# Mutating a minibinder against a DUF4174 domain-containing protein

The target, a DUF4174 domain-containing protein from Planctomycetota: MLTSLTLLLLMDPSVGVQSQQVAANLPTHFTSYTLAYREAQRSKKPLLVVLNPGEESSEVPVHLEDVRKTQQRRKLLERFVVVEIDTSTSHGQTVHKLFENKPLPHVAVIEREQQWQVFRTSRKLQGEDWNKILQTFQNGDRTASLNLDVQLQCPT

The starting 89-residue minibinder: MSEEEERRREIERRLERLREELRKLQEKDPDVVFLLTRDGDGYSLSYWYTYPDGEVVVSSSNIKNEEDIEKAEREVKEFIEEVEEELSQ

Folding the sequences together gives this model.
């Protein structure tokens, strides 16, 4: 009995947001949407949002470590504030609602000028798709746009 | 320019004004965050405030027409008043 409430108090340093902010100083990778959004605003960078299913889901999450496997994508990712959201958490459920409960995993880009979400997809993404997304939005311009379906255009 | 394109641009301009009001509120309290989303023919405005006791309030609007944007303008005004009331305590 003393384990449940006591463990929560001991495991929660009462300022979890600050702990996440400290961890995010490593390559601008956040787990708090609030902190990532503020950092993107402060640094005038586009925000890359990755909404992942929880471990109990049969859905395959986006693995950011795989996105980072090439030097090109690591360099491109430096242009972004990156946040990875576990939608099985209370915070993640709130963030998923902000993104209209789109199918998971869900990827969005918020531009740096007016902070419009200018791109989002629940489509499964391959390495080439990631290259296109990061290249297209790296400057954070409001007018940047991407149609992933261009590669599916029928040859004639 | 089509009439539909002009209506969409007007909705976008009004939403950007609401974003600016939320940005000004965020200058007073960094716990205010917001999101503007464009998807197809529709727009969404969501905003979030974390109270000192840790409670989070989230609001979201699906905006496709004049009635929707007028409602969003009223809701943002009410949200700003609530946050400013909390700050005055």
């Amino acid at each position: 009995m003393l384990t449940s409430l006591t463990l929560l108090l001991l495991m929660d340093p009462s300022v979890g947001v600050q702990s996440q902010q400290v961890a995010a100083n490593l390559p601008t990778h956040f787990t708090s949407y609030t902190l990532a959004y503020r950092e993107a605003q402060r640094s005038k960078k586009p925000l890359l949002v990755v909404l992942n299913p929880g471990e109990e889901s049969s859905e395959v999450p986006v693995h950011l470590e795989d996105v980072r496997k090439t030097q090109q994508r690591r360099k491109l990712l430096e242009r972004f504030v990156v946040v990875e959201i576990d939608t099985s958490t209370s915070h993640g459920q709130t963030v998923h609602k902000l993104f209209e409960n789109k199918p998971l995993p869900h990827v969005a880009v918020i531009e740096r000028e007016q902070q419009w979400q200018v791109f989002r997809t629940s489509r499964k993404l391959q390495g080439e798709d990631w290259n296109k997304i990061l290249q297209t939005f790296q400057n954070g311009d409001r007018t940047a746009s991407l149609n992933l379906d261009v590669q599916l255009q029928c040859p004639t | 320019m089509s009439e539909e394109e002009e209506r969409r641009r007007e909705i976008e301009r009004r939403l950007e004004r609401l974003r600016e009001e939320l940005r000004k509120l965020q200058e007073k309290d960094p716990d205010v965050v917001f999101l503007l989303t464009r998807d197809g023919d529709g727009y969404s405005l969501s905003y979030w405030y974390t109270y000192p006791d840790g409670e989070v309030v989230v609001s979201s609007s699906n905006i496709k027409n004049e009635e929707d944007i007028e409602k969003a303008e009223r809701e943002v005004k009410e949200f700003i008043e609530e946050v400013e009331e909390e700050l005055s305590q």

The binder's first strand paired with the target backbone at Q117, between target W116 and a hydrophobic patch formed by L98, F99 and I110. Its first helix also leaned on target W116, while its second strand lay against the target helix carrying T94 and L98. All structures and binding effects here came from computation, not experiment. Each mutant was compared with its parent, the best design up to that point.

Mutant 1. The mutations were D to E at position 31, which had no stable contact, and F to V at position 34, which rested on target Y37. So edited, the binder was predicted to bind about as strongly, and the parent stayed. E31 grazed target T34, and V34 hydrogen-bonded to target Y37 through its backbone, suggesting that the ring was dispensable here.

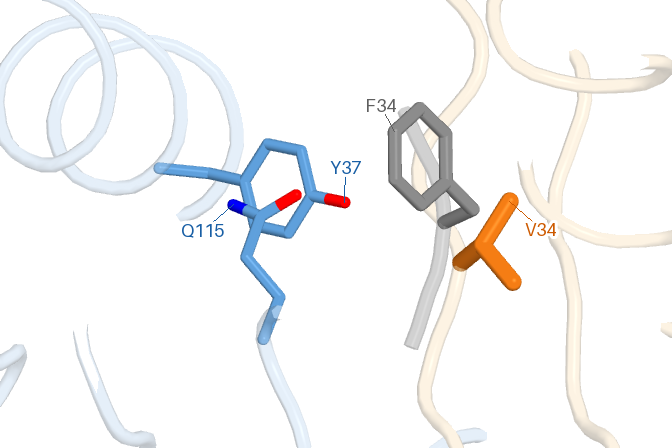
F to V at position 34 beside target Y37 and Q115, with the old side chain gray, the new orange and target residues blue. Here and below, any dashes link polar atoms that lie close in one sampled model; the text counts only contacts that most of the models share.

Mutant 2. L became F at both positions 35 and 36. L35 had touched target L98, F99 and I110, and L36 target W116 and Q117. The mutant was predicted to far outperform the parent and replaced it. F35 also reached target Q117, and F36 added a backbone hydrogen bond to target Q115. The larger rings probably filled the site better and settled the strand pairing, though neither was tested alone.

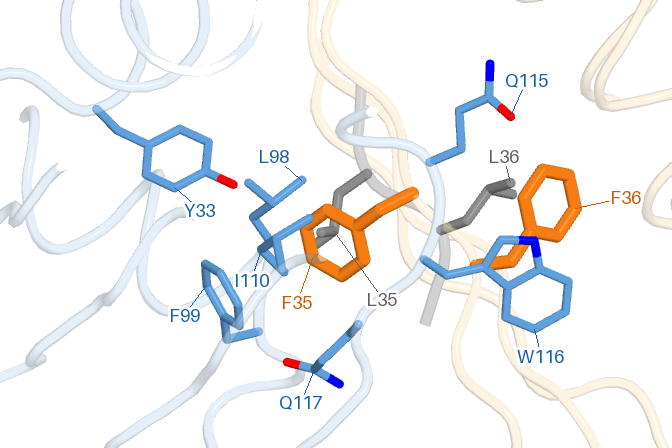
L to F at positions 35 and 36, among target L98, F99, I110 and W116.

Mutant 3. R to L at position 38 came with S to H at position 46. The arginine had grazed target W116, and the serine had hydrogen-bonded to the backbone of target L98. Predicted binding stayed about level, and the parent was kept. The leucine made only glancing contact, while H46 hydrogen-bonded to target E100, perhaps an even trade.

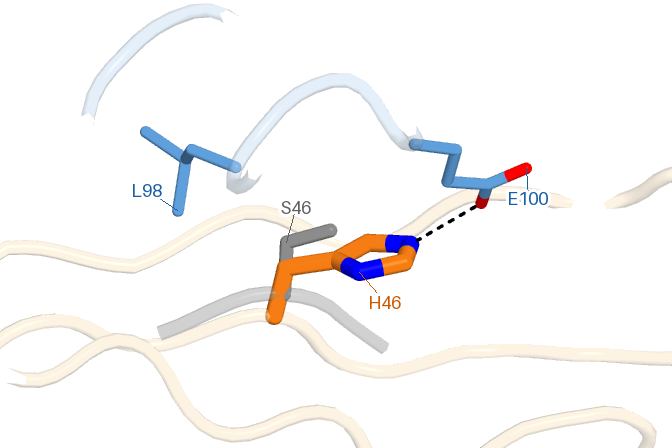
S to H at position 46, with target L98 and E100.

Mutant 4. D to Y at position 31 accompanied F to W at position 34. D31 had formed a salt bridge with target R38, and F34 had contacted target Y37 and Q115. Binding was expected to weaken greatly, so both were dropped. Y31 only brushed the target, and W34 kept just the backbone bond to target Y37. Losing the charge pair and the packing on target Q115 may both have mattered.

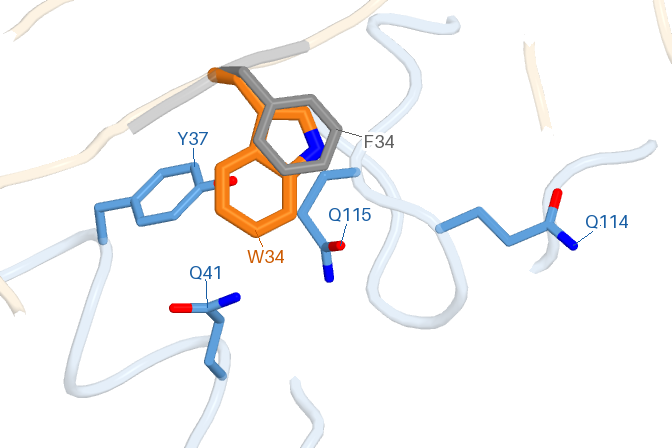
F to W at position 34, near target Y37, Q41 and Q115.

Mutant 5. The mutations were F to V at position 35, seated in the hydrophobic patch, and V to I at position 56, against target T94. This binder was predicted to bind less strongly and was set aside. V35 lost target L98 and F99, and I56 had no lasting contact. Valine was probably too short to fill the patch, although position 56 may have contributed.

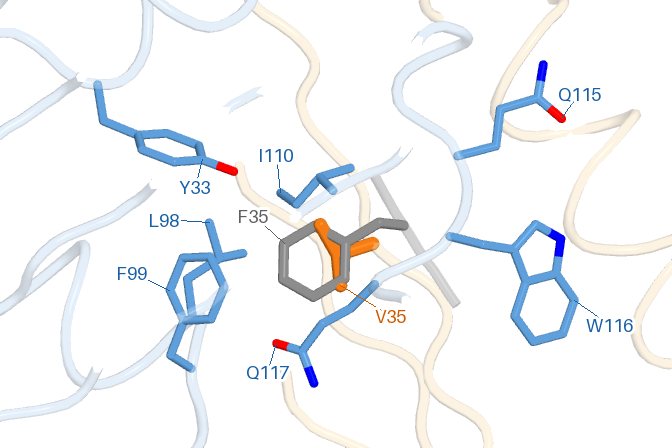
F to V at position 35, facing target L98, F99 and I110.

Mutant 6. R to E at position 23 joined F to M at position 36. R23 had skimmed target Q115, and F36 had lain on target W116. The parent was predicted to be the better binder and stayed. M36 preserved that packing and the strand pairing, while E23 made no steady contact. These small differences did not clearly explain the loss.

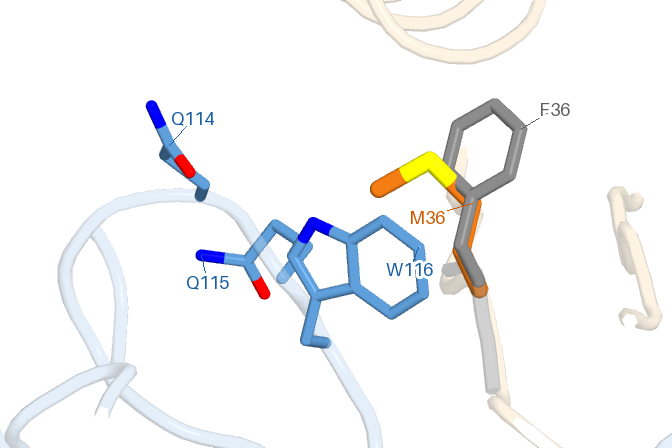
F to M at position 36, beside target Q114, Q115 and W116.

Mutant 7. F to E at position 36 and R to Y at position 38 changed residues that had touched target W116, the latter only lightly. Predicted binding fell sharply, and neither was kept. Both new side chains met target W116, and the strand pairing survived. A plausible cost was stripping water from a negative charge beside that ring.

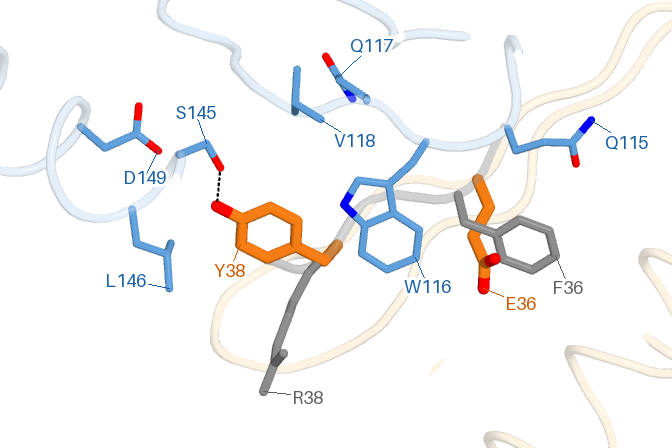
F to E at position 36 and R to Y at position 38, around target Q115, W116 and Q117.

Mutant 8. F to H at position 34 came with T to D at position 37. F34 had contacted target Y37 and Q115, and T37 had packed against and hydrogen-bonded to target Q117. Binding was expected to weaken greatly, leaving the parent in place. H34 hydrogen-bonded to target Y33 and met target Y37 and I110, but D37 scarcely reached target Q117. The histidine's new contacts apparently could not offset what was lost.

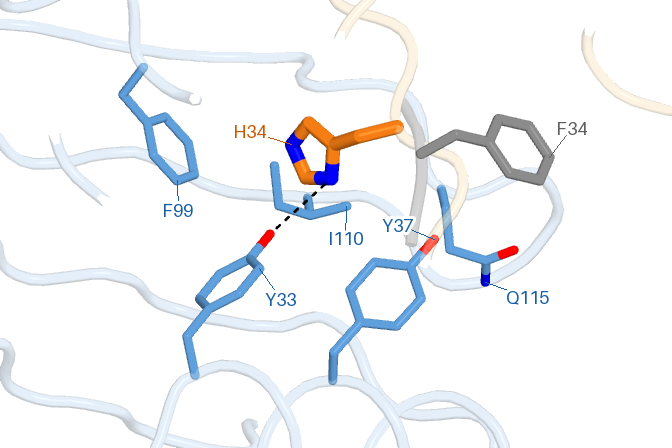
F to H at position 34, among target Y33, Y37, I110 and Q115.

Mutant 9. V to A at position 33 was paired with F to H at position 34; both original residues had touched target Y37. The resulting binder was predicted to bind far less strongly and was discarded. Both positions still contacted target Y37, but the binder shifted and position 34 left target Q115. Reduced hydrophobic bulk may have loosened this end of the strand.

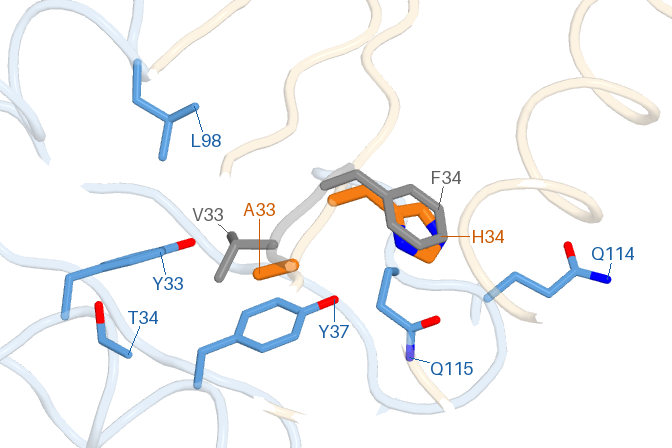
V to A at position 33 and F to H at position 34, near target Y33, Y37 and Q115.

Mutant 10. The mutations were W to M at position 48 and S to A at position 88. W48 had spanned target Y33, T34, H91, T94, V95 and L98, while S88 had no stable contact. The parent was far outperformed in predicted binding, and this mutant succeeded it. M48 touched only target T94 and L98, but binder P30 and D31 gained packing on target R38 and T34. Since A88 stayed off the interface, the likelier cause was the slimmer, flexible methionine letting that loop settle closer.

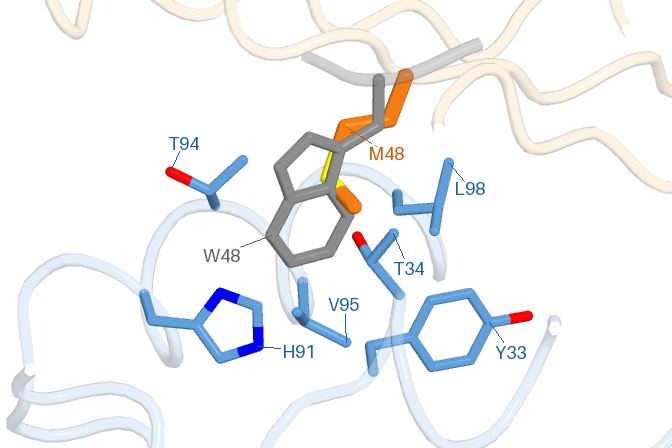
W to M at position 48, with target Y33, T34, T94 and L98.

Mutant 11. F to P at position 34 accompanied M to E at position 48. The F34 backbone had hydrogen-bonded to target Y37, and M48 had rested on target T94 and L98. Predicted binding dropped steeply, so the parent remained. No reliable bound arrangement emerged from which to read contacts. Proline lacks a backbone NH and glutamate suits nonpolar surfaces poorly, so either could have been responsible.

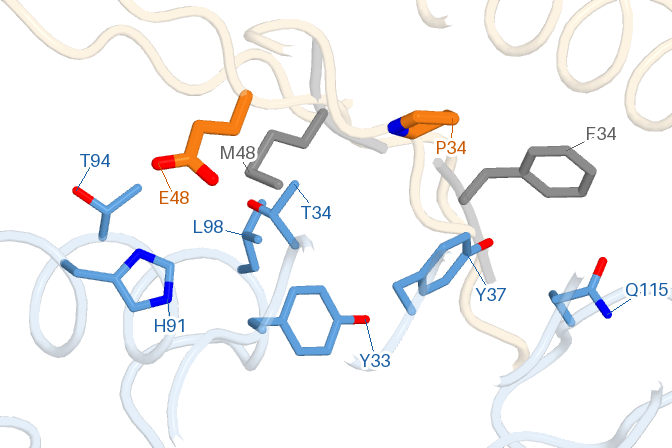
F to P at position 34 and M to E at position 48, with target Y37, T94 and L98.

Mutant 12. F to R at position 36 joined V to H at position 58. F36 had covered target W116, and V58 target T94, K97 and L98. Binding was expected to persist roughly unchanged, and the parent was retained. R36 kept the packing and strand pairing and added a hydrogen bond to the backbone of target Q114, while H58 merely brushed target L98. Arginine's long stem may have stood in for the ring.

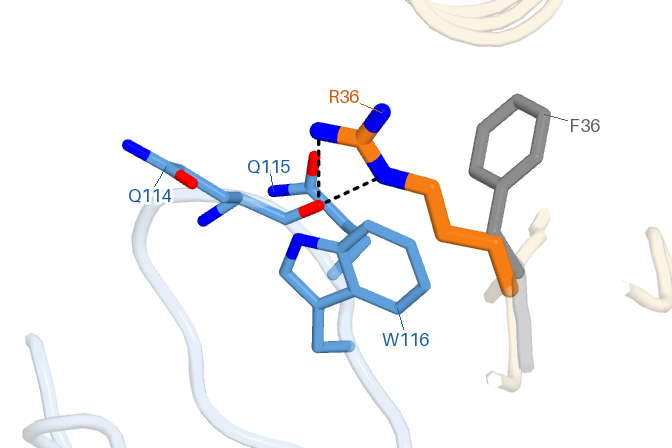
F to R at position 36, beside target Q114, Q115 and W116.

Mutant 13. The mutations were T to N at position 37, hydrogen-bonded to target Q117, and S to F at position 60, which skimmed target K97, L98 and E100. This binder was predicted to bind less strongly and was dropped. N37 retained the threonine's contacts, while F60 found no stable partner. Asparagine's weaker preference for strands or an exposed phenylalanine could have been the cost.

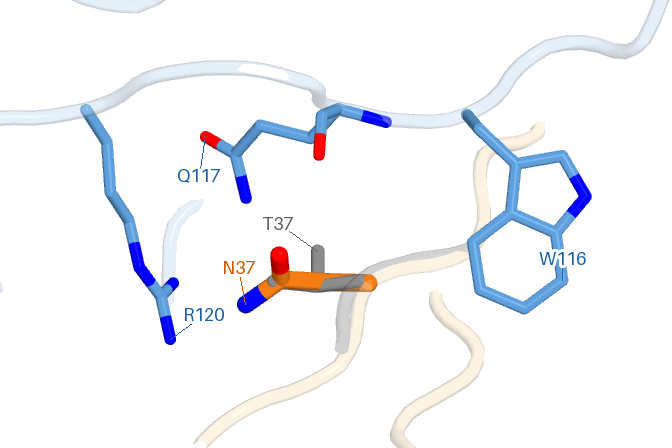
T to N at position 37, near target W116, Q117 and R120.

Mutant 14. R to H at position 8, which had no steady contact, came with F to W at position 35, in the hydrophobic patch. The parent was predicted to bind better and was kept. W35 held the patch and reached target Y33 but left target Q117, and binder Q26, T37 and S46 lost hydrogen bonds to the target. The bigger ring probably nudged its neighbours out of place.

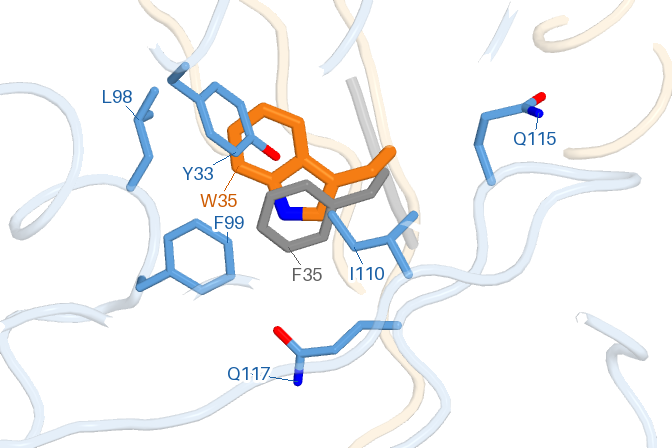
F to W at position 35, among target Y33, L98, F99 and I110.

Mutant 15. R to H at position 38 accompanied V to A at position 58. The arginine had grazed target W116, and the valine had rested on target T94, K97 and L98. Predicted binding held about steady, so the parent stayed. H38 sat more closely on target W116 while A58 gave up most of its contact, and the effects may have cancelled.

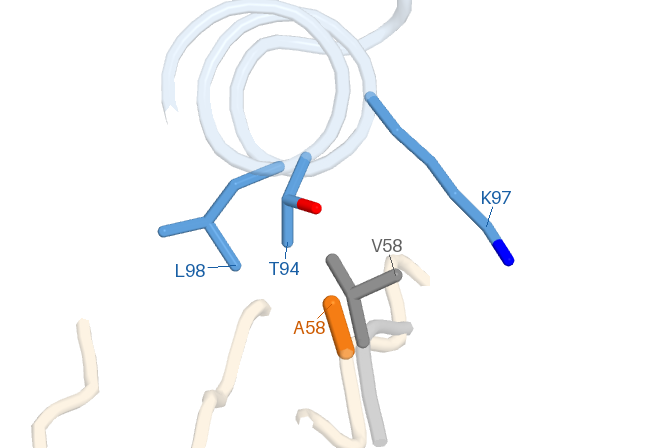
V to A at position 58, facing target T94, K97 and L98.

The best design was mutant 10, predicted to bind far better than the start. It carried L to F at positions 35 and 36, W to M at position 48 and S to A at position 88.

Its sequence: MSEEEERRREIERRLERLREELRKLQEKDPDVVFFFTRDGDGYSLSYMYTYPDGEVVVSSSNIKNEEDIEKAEREVKEFIEEVEEELAQ

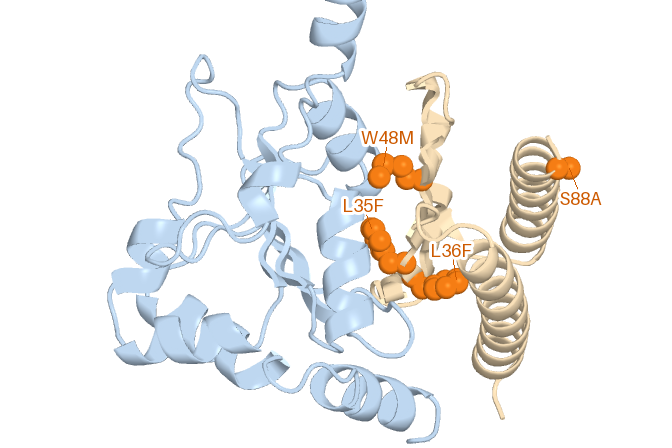
The final complex, with the target pale blue, the binder pale orange and side chains that differ from the start as orange spheres.

The predictions favored a binder strand paired with the backbone of target Q115 and Q117, with hydrophobic side chains sized to fit. At binder position 35, phenylalanine appeared to suit target L98, F99 and I110 better than leucine, valine or tryptophan. At position 36, against target W116, they favored phenylalanine and tolerated arginine, while mutants with methionine or glutamate fared worse. At position 48, methionine against target T94 and L98 was preferred to tryptophan, despite touching less of the target.

They also favored keeping binder D31 near target R38, V33 and F34 against target Y37, and T37 against target Q117, whereas binder positions 38 and 58 appeared forgiving. The steepest predicted losses came with tryptophan, histidine or proline at binder position 34, or an acidic side chain at 36, 37 or 48, making these the choices to avoid. Because every mutation came with a partner, each single-position preference remained an inference.